A cysteine sits in a short helix near the end of the target chain, beside a strand surface of isoleucine, leucine and methionine fringed with charged residues. The target is the ribosome maturation factor RimM from a Flavobacteriales bacterium, and the binder is a 68-residue minibinder that approaches it with two helices. All structures and effects here come from a structural model and, however plausible, have not been checked by experiment.

Target sequence: MSDNIYIGHVAKTHGLHGLFSVKLIGTKEFCEFCKKIRTIYTDDNFALNIQKTEINSNIFLKIKTKEINNKEEAKLILRKEIFIKKGEVLEIDELLEEQNRFINFKVINKEQKEIGIIKKIDYNRTQPIMMIKTKQDTILAPYIENFILEKDIKNKQIIVEFPDGLIETCAFND

Starting binder: MKIFFSKDKKSEKRREKIKEIIEIWLFLLNAFRLLIEREKDKGQDDPEKFREKLEKFTKYFKKKLKKV

Predicted structure:
């Protein structure tokens, strides 16, 4: 279980010869690393051996596998979750390790006031979102370089400058 | 120093502020999608709460756009 890395789900089928697209969960960088994948697994642990990949957009990986050879077979895996094994692409392992590094980091503004603690970073296609826990709220905030002044890994904190009012607008009770 | 030079710098600052506003809008839309997904996962799908949050996001965006 801990060896499986979720990368996306089968979103579309293409043509008559078993071609399908996986909608990837990551950024453009993650998607580039996904080109190196040789074997993927469905959520029922069915191994699929990649013969050819192509990125048609920043988040869609178009795939031909040895096992899926016609439209009917491709439809059987439609909407299935897709995984790889840890170690399949070292750059993906490193990227995921980096993403997890910032969990439980403090978020501090430039006046040194604590905003909260990062509990999750939701990586999407182009702009990750931090989920920052405070005493009363959860705050959604953009995790983009324009707003990050410093990543202080040694002291486990990130120093930020968000646009005025953004944090207050994106706070919610959960 | 000519006013023309000052206006060239203000035009570039305005362009940068527009880029930032676009990033804010993209964030607000993605945050709204994330909120919807979380409420759907909890089985709490309340259109009125979503409409209220969307109005709050829209008001914030309009305020930022007005300063451009």
């Amino acid at each position: 279980m801990s060896d499986n890395i979720y990368i996306g789900h089968v979103a579309k089928t293409h043509g008559l010869h078993g071609l399908f697209s996986v909608k990837l969960i990551g950024t453009k960088e993650f998607c580039e690393f996904c080109k190196k994948i040789r074997t993927i697994y469905t959520d029922d642990n069915f191994a699929l051996n990649i013969q050819k990949t192509e990125i048609n957009s920043n988040i869609f990986l178009k795939i031909k596998t040895k096992e899926i050879n016609n439209k009917e077979e491709a439809k059987l895996i439609l909407r299935k979750e897709i995984f790889i094994k840890k170690g399949e692409v070292l750059e993906i392992d490193e990227l995921l390790e980096e993403q997890n590094r910032f969990i439980n980091f403090k978020v501090i503004n430039k006046e040194q006031k604590e905003i909260g603690i990062i509990k999750k970073i939701d990586y999407n296609r182009t702009q990750p979102i931090m989920m920052i826990k405070t005493k009363q709220d959860t705050i959604l905030a953009p995790y983009i370089e324009n707003f990050i002044l410093e990543k202080d890994i040694k002291n486990k904190q990130i120093i930020v400058e968000f646009p005025d009012g953004l944090i207050e607008t994106c706070a919610f009770n959960d | 120093m000519k006013i023309f030079f000052s206006k060239d710098k203000k035009s570039e600052k305005r362009r940068e502020k527009i880029k930032e506003i676009i990033e804010i809008w993209l964030f607000l839309l993605n945050a709204f999608r994330l909120l919807i997904e979380r409420e759907k996962d909890k089985g709490q799908d309340d259109p009125e709460k979503f409409r209220e949050k969307l109005e709050k996001f829209t008001k914030y965006f309009k305020k930022k756009l007005k300063k451009v």

That cysteine is Cys170. Substituted residues always belong to the binder, and residues numbered above 100 to the target. Each step is compared with the parent, the best design so far.

## Step 1: position 30

Asn30, in the binder's first helix, only grazes the target's Asn124, Gln127 and Ile129, so what does p.Asn30Ser do? Predicted binding stays about the same, and the parent is kept. Serine brushes Arg125 and Ile129, apparently exchanging one marginal fit for another.

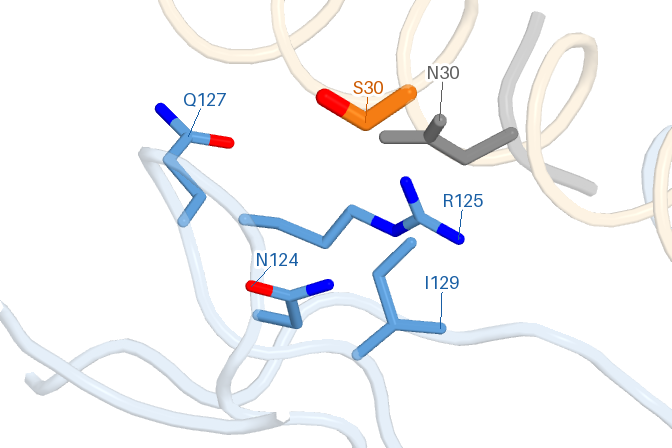
The site of p.Asn30Ser, with the old side chain gray, the new one orange and the target's Asn124, Arg125, Gln127 and Ile129 blue. The close-ups each come from a single predicted structure, whose polar contacts are dashed; the description keeps to bonds found in a majority of the models.

## Step 2: positions 30 and 39

Glu39 has no lasting target contact. What happens when it changes along with the lightly engaged Asn30, in p.Asn30Ser + p.Glu39Tyr? This design is expected to be a stronger binder and becomes the parent. Ser30 skims the Arg125 to Gln127 loop, and Tyr39 just reaches Asn173. Since serine alone made little difference, the tyrosine or the pairing probably matters, though such faint contacts explain little.

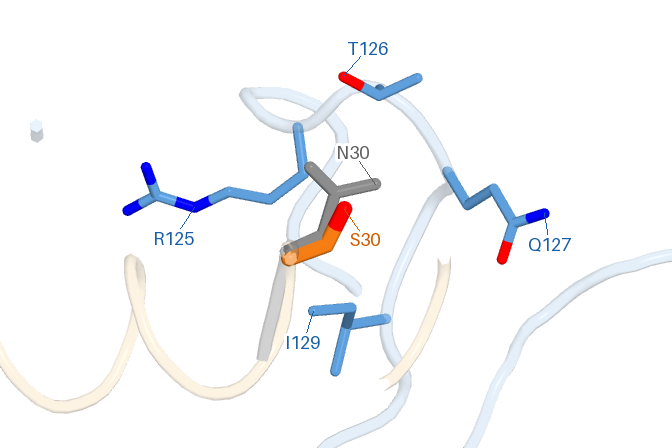
The p.Asn30Ser site, with the old binder laid onto the new pose, near Arg125, Thr126, Gln127 and Ile129.

## Step 3: position 33

Arg33 holds no steady contact in this parent. How does p.Arg33Gly fare? It is predicted to strengthen binding and is carried forward. Gly33 lies lightly against Arg125, and Ser30 now rests on that residue too. Removing a long, positive side chain may let the target's arginine settle closer.

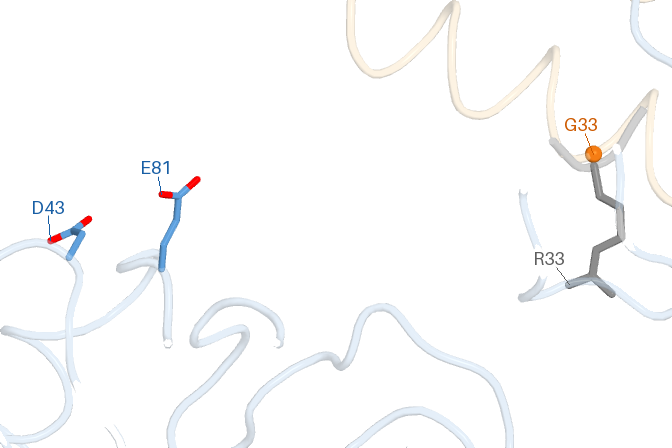
A view of p.Arg33Gly with the target's Asp43 and Glu81.

## Step 4: position 60

Tyr60, in the second helix, lies against Asp164, Gly165, Leu166 and Thr169 and hydrogen-bonds to the backbone of Asp164 and Leu166. What follows from p.Tyr60Leu? The variant is expected to be a much weaker binder, and the model cannot place it reliably. Leucine has neither the ring nor the hydroxyl, so an anchor is probably lost.

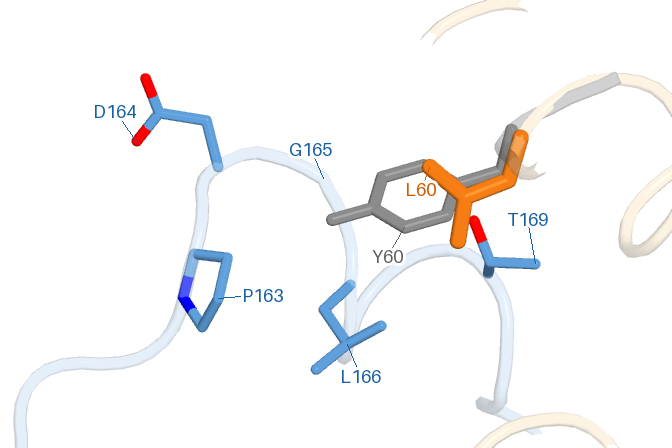
The p.Tyr60Leu substitution beside Pro163, Asp164, Gly165, Leu166 and Thr169.

## Step 5: positions 18, 38 and 60

Ile18 has no steady partner, Arg38 touches Met131 and Phe172 and forms a salt bridge with Asp174, and Tyr60 holds the backbone around Asp164. What comes of p.Ile18Ala + p.Arg38Tyr + p.Tyr60Leu? Together they are predicted to weaken binding greatly, again with no dependable pose. Losing Tyr60 could account for this by itself, so the other substitutions cannot be judged.

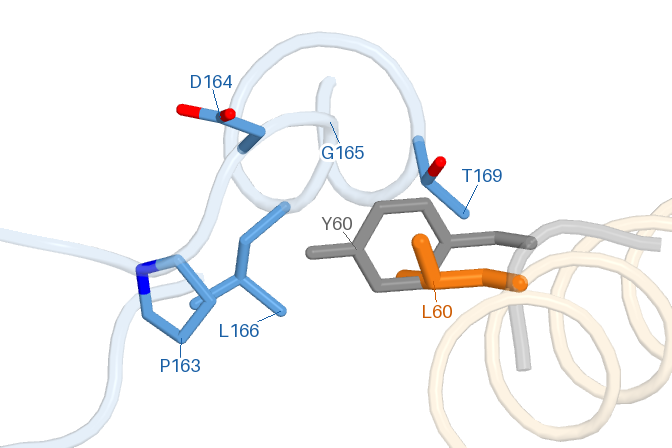
Position 60 in this variant, with p.Tyr60Leu near Pro163 to Leu166 and Thr169.

## Step 6: positions 23, 26 and 34

Glu23 touches Ile144 and hydrogen-bonds to Asn146 and, through a backbone bond, to Gln127. Leu26 leans on Gln127, and Leu34 on Arg125, Ile129, Met131 and Leu140. Where does p.Glu23Leu + p.Leu26Glu + p.Leu34Phe lead? The result is expected to be a far stronger binder and takes over as parent.

Leu23 keeps the backbone bond and nestles against Ile144, Asn146 and Phe147. Glu26 meets Thr126 and Gln127, while Phe34 spans Lys120, Asp122, Ile129, Met131 and Leu140. Ser30 also gains a hydrogen bond to the Gln127 backbone. Nonpolar side chains now cover greasy patches and a polar one faces the polar loop, a plausible explanation, although no single substitution can take the credit.

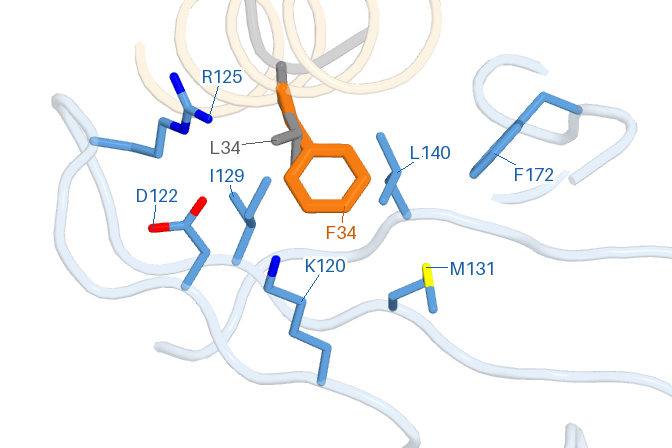
The p.Leu34Phe substitution among Lys120, Asp122, Arg125, Ile129, Met131, Leu140 and Phe172.

## Step 7: position 60

In the new parent, Tyr60 still bonds to the backbone of Asp164 and Leu166. What does p.Tyr60Leu do here? Binding is predicted to weaken sharply. This time the leucine can be placed: it touches Gly165, Leu166 and Thr169 but loses Asp164 and the hydrogen bonds. Nonpolar contact alone seems a poor replacement for tyrosine's reach and hydroxyl.

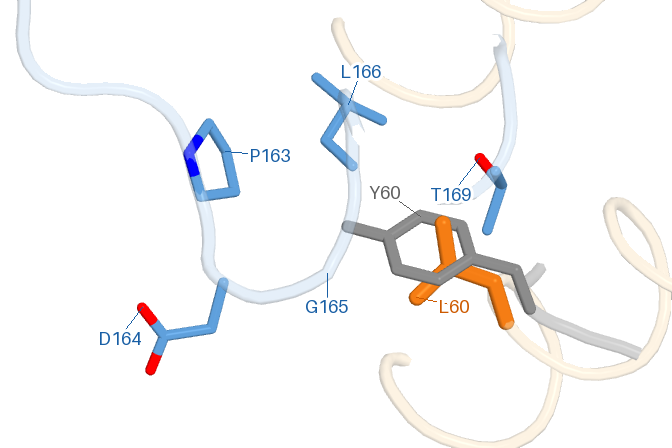
The p.Tyr60Leu site against the target's Pro163 to Leu166 and Thr169.

## Step 8: positions 2, 18 and 38

Lys2 and Ile18 make no regular target contact, whereas Arg38 touches Met131 and pairs with Asp174, close to the like charge of Lys120. What is the effect of p.Lys2Asn + p.Ile18Ala + p.Arg38Tyr? A weaker binder is expected, so the parent stays. Tyr38 meets Phe172 and hydrogen-bonds to Asp174, which may be worth less than the salt bridge. Asn2 and Ala18 remain off the interface but could affect the binder's own fold.

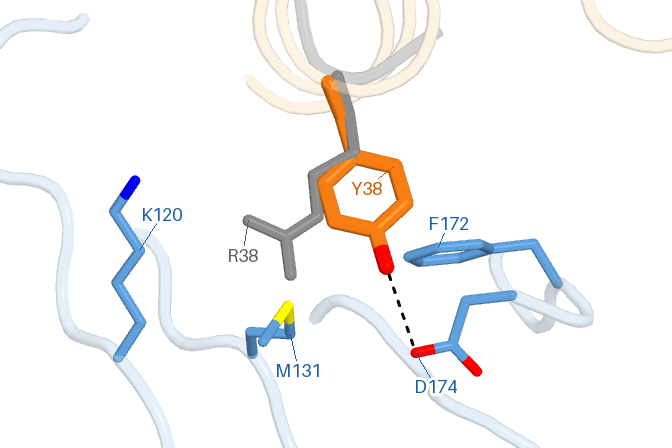
The p.Arg38Tyr substitution with Lys120, Met131, Phe172 and Asp174.

## Step 9: positions 53, 58 and 60

Lys53 hydrogen-bonds to the Ala171 backbone, Thr58 has no steady partner, and Tyr60 grips the stretch from Asp164 to Thr169. How does the second helix respond to p.Lys53Ala + p.Thr58Asp + p.Tyr60Leu? The set is predicted to weaken binding severely. Ala53 and Asp58 hold nothing on the target, and Leu60 again lacks the backbone bonds. The tyrosine's removal is probably sufficient, leaving the cost of the others unknown.

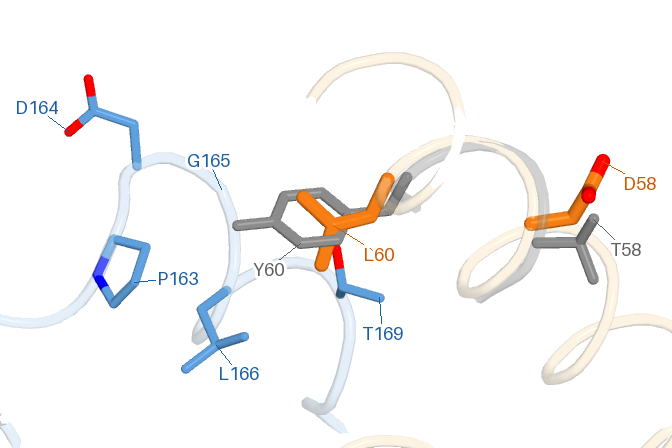
The p.Tyr60Leu and p.Thr58Asp substitutions, drawn with Pro163 to Leu166 and Thr169.

## Step 10: positions 26, 31 and 35

Glu26 lies along Thr126 and Gln127, Ala31 sits on Leu140, and Leu35 touches Leu140 and Phe172. What about p.Glu26Ser + p.Ala31Val + p.Leu35Met? This variant is expected to be a much weaker binder. Ser26 hydrogen-bonds to Gln127 and Val31 adds Phe172, but Met35 leaves Leu140, and the unchanged Phe34 loses Lys120, Asp122 and Ile129. Extra bulk near Leu140 may shift the helix, though the substitutions cannot be separated.

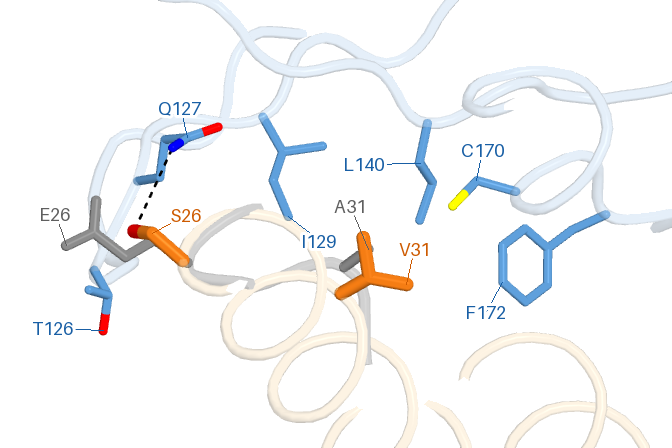
The p.Ala31Val and p.Glu26Ser sites with Thr126, Gln127, Ile129, Leu140, Cys170 and Phe172.

## Step 11: positions 16 and 60

Glu16 keeps no contact with the target, while Tyr60 has its backbone bonds to Asp164 and Leu166. What does p.Glu16Arg + p.Tyr60Leu bring? A large loss of binding is predicted. Arg16 finds no partner, Leu60 makes no hydrogen bonds to the target, and Lys56 slips off Thr169. The missing tyrosine is again the likely cause.

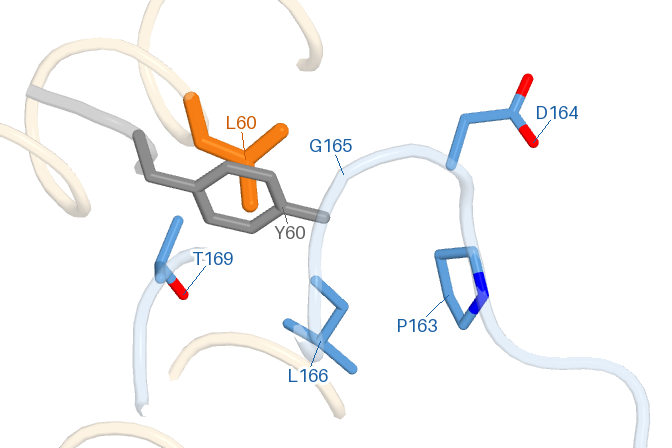
The p.Tyr60Leu site in this pair, next to Pro163 to Leu166 and Thr169.

## Step 12: position 37

Glu37 forms a salt bridge with Arg125 but also lies near the negative Asp122. Does p.Glu37Asp change anything? It is expected to bind about as well as the parent, which is retained. Aspartate keeps the salt bridge and is no longer close to Asp122, suggesting that either acid serves and that the repulsion costs little.

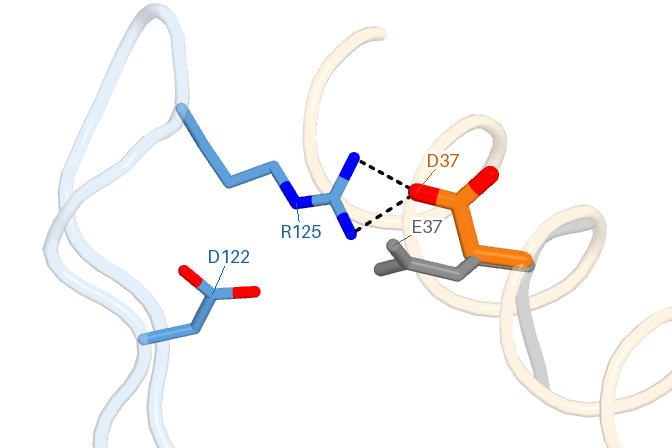
The p.Glu37Asp substitution with Asp122 and Arg125.

## Step 13: positions 34, 35 and 38

Phe34 covers the strand surface from Lys120 to Leu140, Leu35 meets Leu140 and Phe172, and Arg38 pairs with Asp174. What results from p.Phe34Met + p.Leu35Gly + p.Arg38Gln? These substitutions are predicted to weaken binding greatly. Met34 retains much of the ring's footprint, but Gly35 hardly reaches its neighbors, and Gln38 touches Met131 without the salt bridge. Lost packing, lost charge pairing and glycine's tendency to loosen a helix may all contribute.

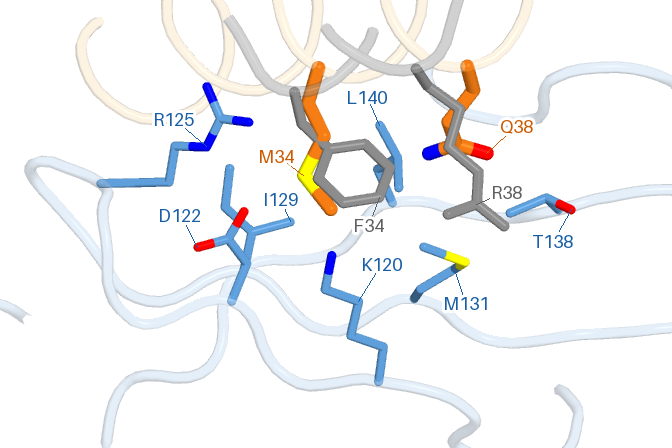
The p.Phe34Met and p.Arg38Gln sites among Lys120, Asp122, Arg125, Ile129, Met131, Thr138 and Leu140.

## Step 14: positions 34, 37 and 42

Beyond Phe34 on the strands, Glu37 forms a salt bridge with Arg125 and Lys42 one with Asp174. How does p.Phe34Leu + p.Glu37His + p.Lys42Asn compare? The design is expected to be a far weaker binder. Leu34 misses Lys120 and Met131, His37 merely leans on Arg125, and Asn42 has no steady contact. Thinner coverage and the broken salt bridges probably share the blame.

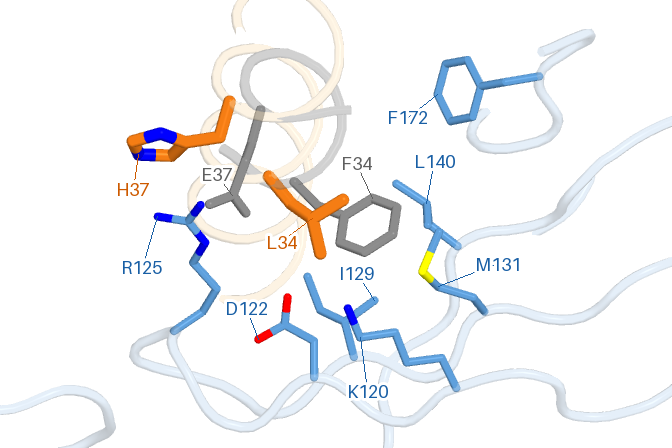
The p.Phe34Leu and p.Glu37His sites with Lys120, Asp122, Arg125, Ile129, Met131, Leu140 and Phe172.

## Step 15: positions 20, 27 and 42

Phe27 sits among Ile129, Leu140, Ala141, Pro142, Leu166 and Cys170, while Glu20 grazes Pro163 and Lys42 pairs with Asp174. What happens with p.Glu20Met + p.Phe27Leu + p.Lys42Asn? Predicted binding weakens drastically, and no trustworthy pose emerges. Leucine may underfill the hollow that the ring occupies, although the other substitutions could matter too.

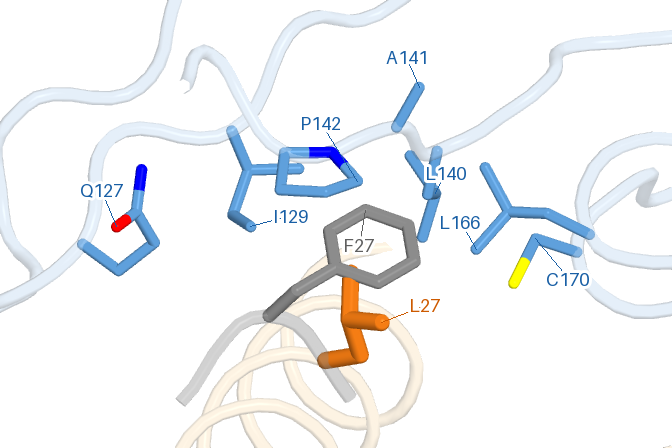
The p.Phe27Leu substitution among Gln127, Ile129, Leu140, Ala141, Pro142, Leu166 and Cys170.

## Step 16: positions 20, 27 and 35

With Glu20 just reaching Pro163, Phe27 in its hollow and Leu35 on Leu140 and Phe172, what does p.Glu20Asp + p.Phe27Lys + p.Leu35Met do? It is predicted to weaken binding severely, leaving the binder's placement uncertain. Burying lysine's charge among nonpolar residues would be costly, making it the likeliest cause, though it is not tested alone.

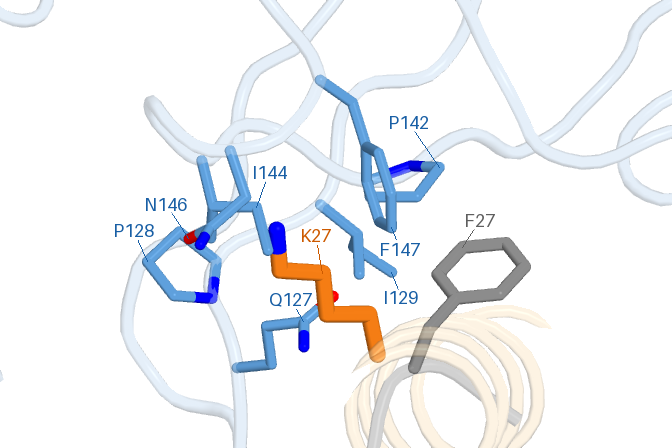
The p.Phe27Lys variant laid onto the earlier design's pose, with Gln127, Pro128, Ile129, Pro142, Ile144, Asn146 and Phe147.

## What the target asks of a binder

The best design comes from step 6 and carries p.Glu23Leu + p.Leu26Glu + p.Asn30Ser + p.Arg33Gly + p.Leu34Phe + p.Glu39Tyr. It is expected to be a far stronger binder than the starting design, and the model is confident of its interface.

Final binder: MKIFFSKDKKSEKRREKIKEIILIWEFLLSAFGFLIERYKDKGQDDPEKFREKLEKFTKYFKKKLKKV

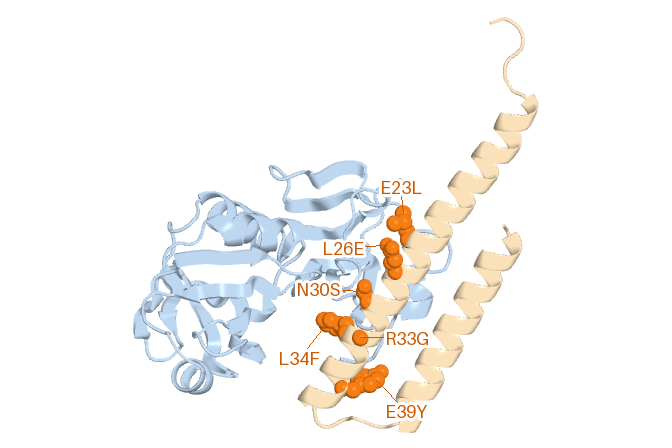
The whole final complex, with the target pale blue, the binder pale orange and the side chains that differ from the start as orange spheres.

The predictions most clearly favor tyrosine at binder position 60, where it reaches the backbone of Asp164 and Leu166. With less certainty, since these positions change only in groups, they favor a nonpolar face on the first helix: Phe27 in the hollow by Cys170, Phe34 across Ile129 and Met131, Leu23 by Ile144 and Phe147, and a small Ala31 with Leu35 over Leu140.

Around that core, the favored design places polar Glu26 and small Ser30 and Gly33 by the Arg125 to Gln127 loop, an acid at 37 for Arg125, and positive Arg38 and Lys42 for Asp174. Tyr39 is retained without a clear structural reason. The predictions argue against leucine at 60 and, more tentatively, against shrinking or charging the ring at 27, replacing the ring at 34, crowding Leu140 or giving up the salt bridges at the rim.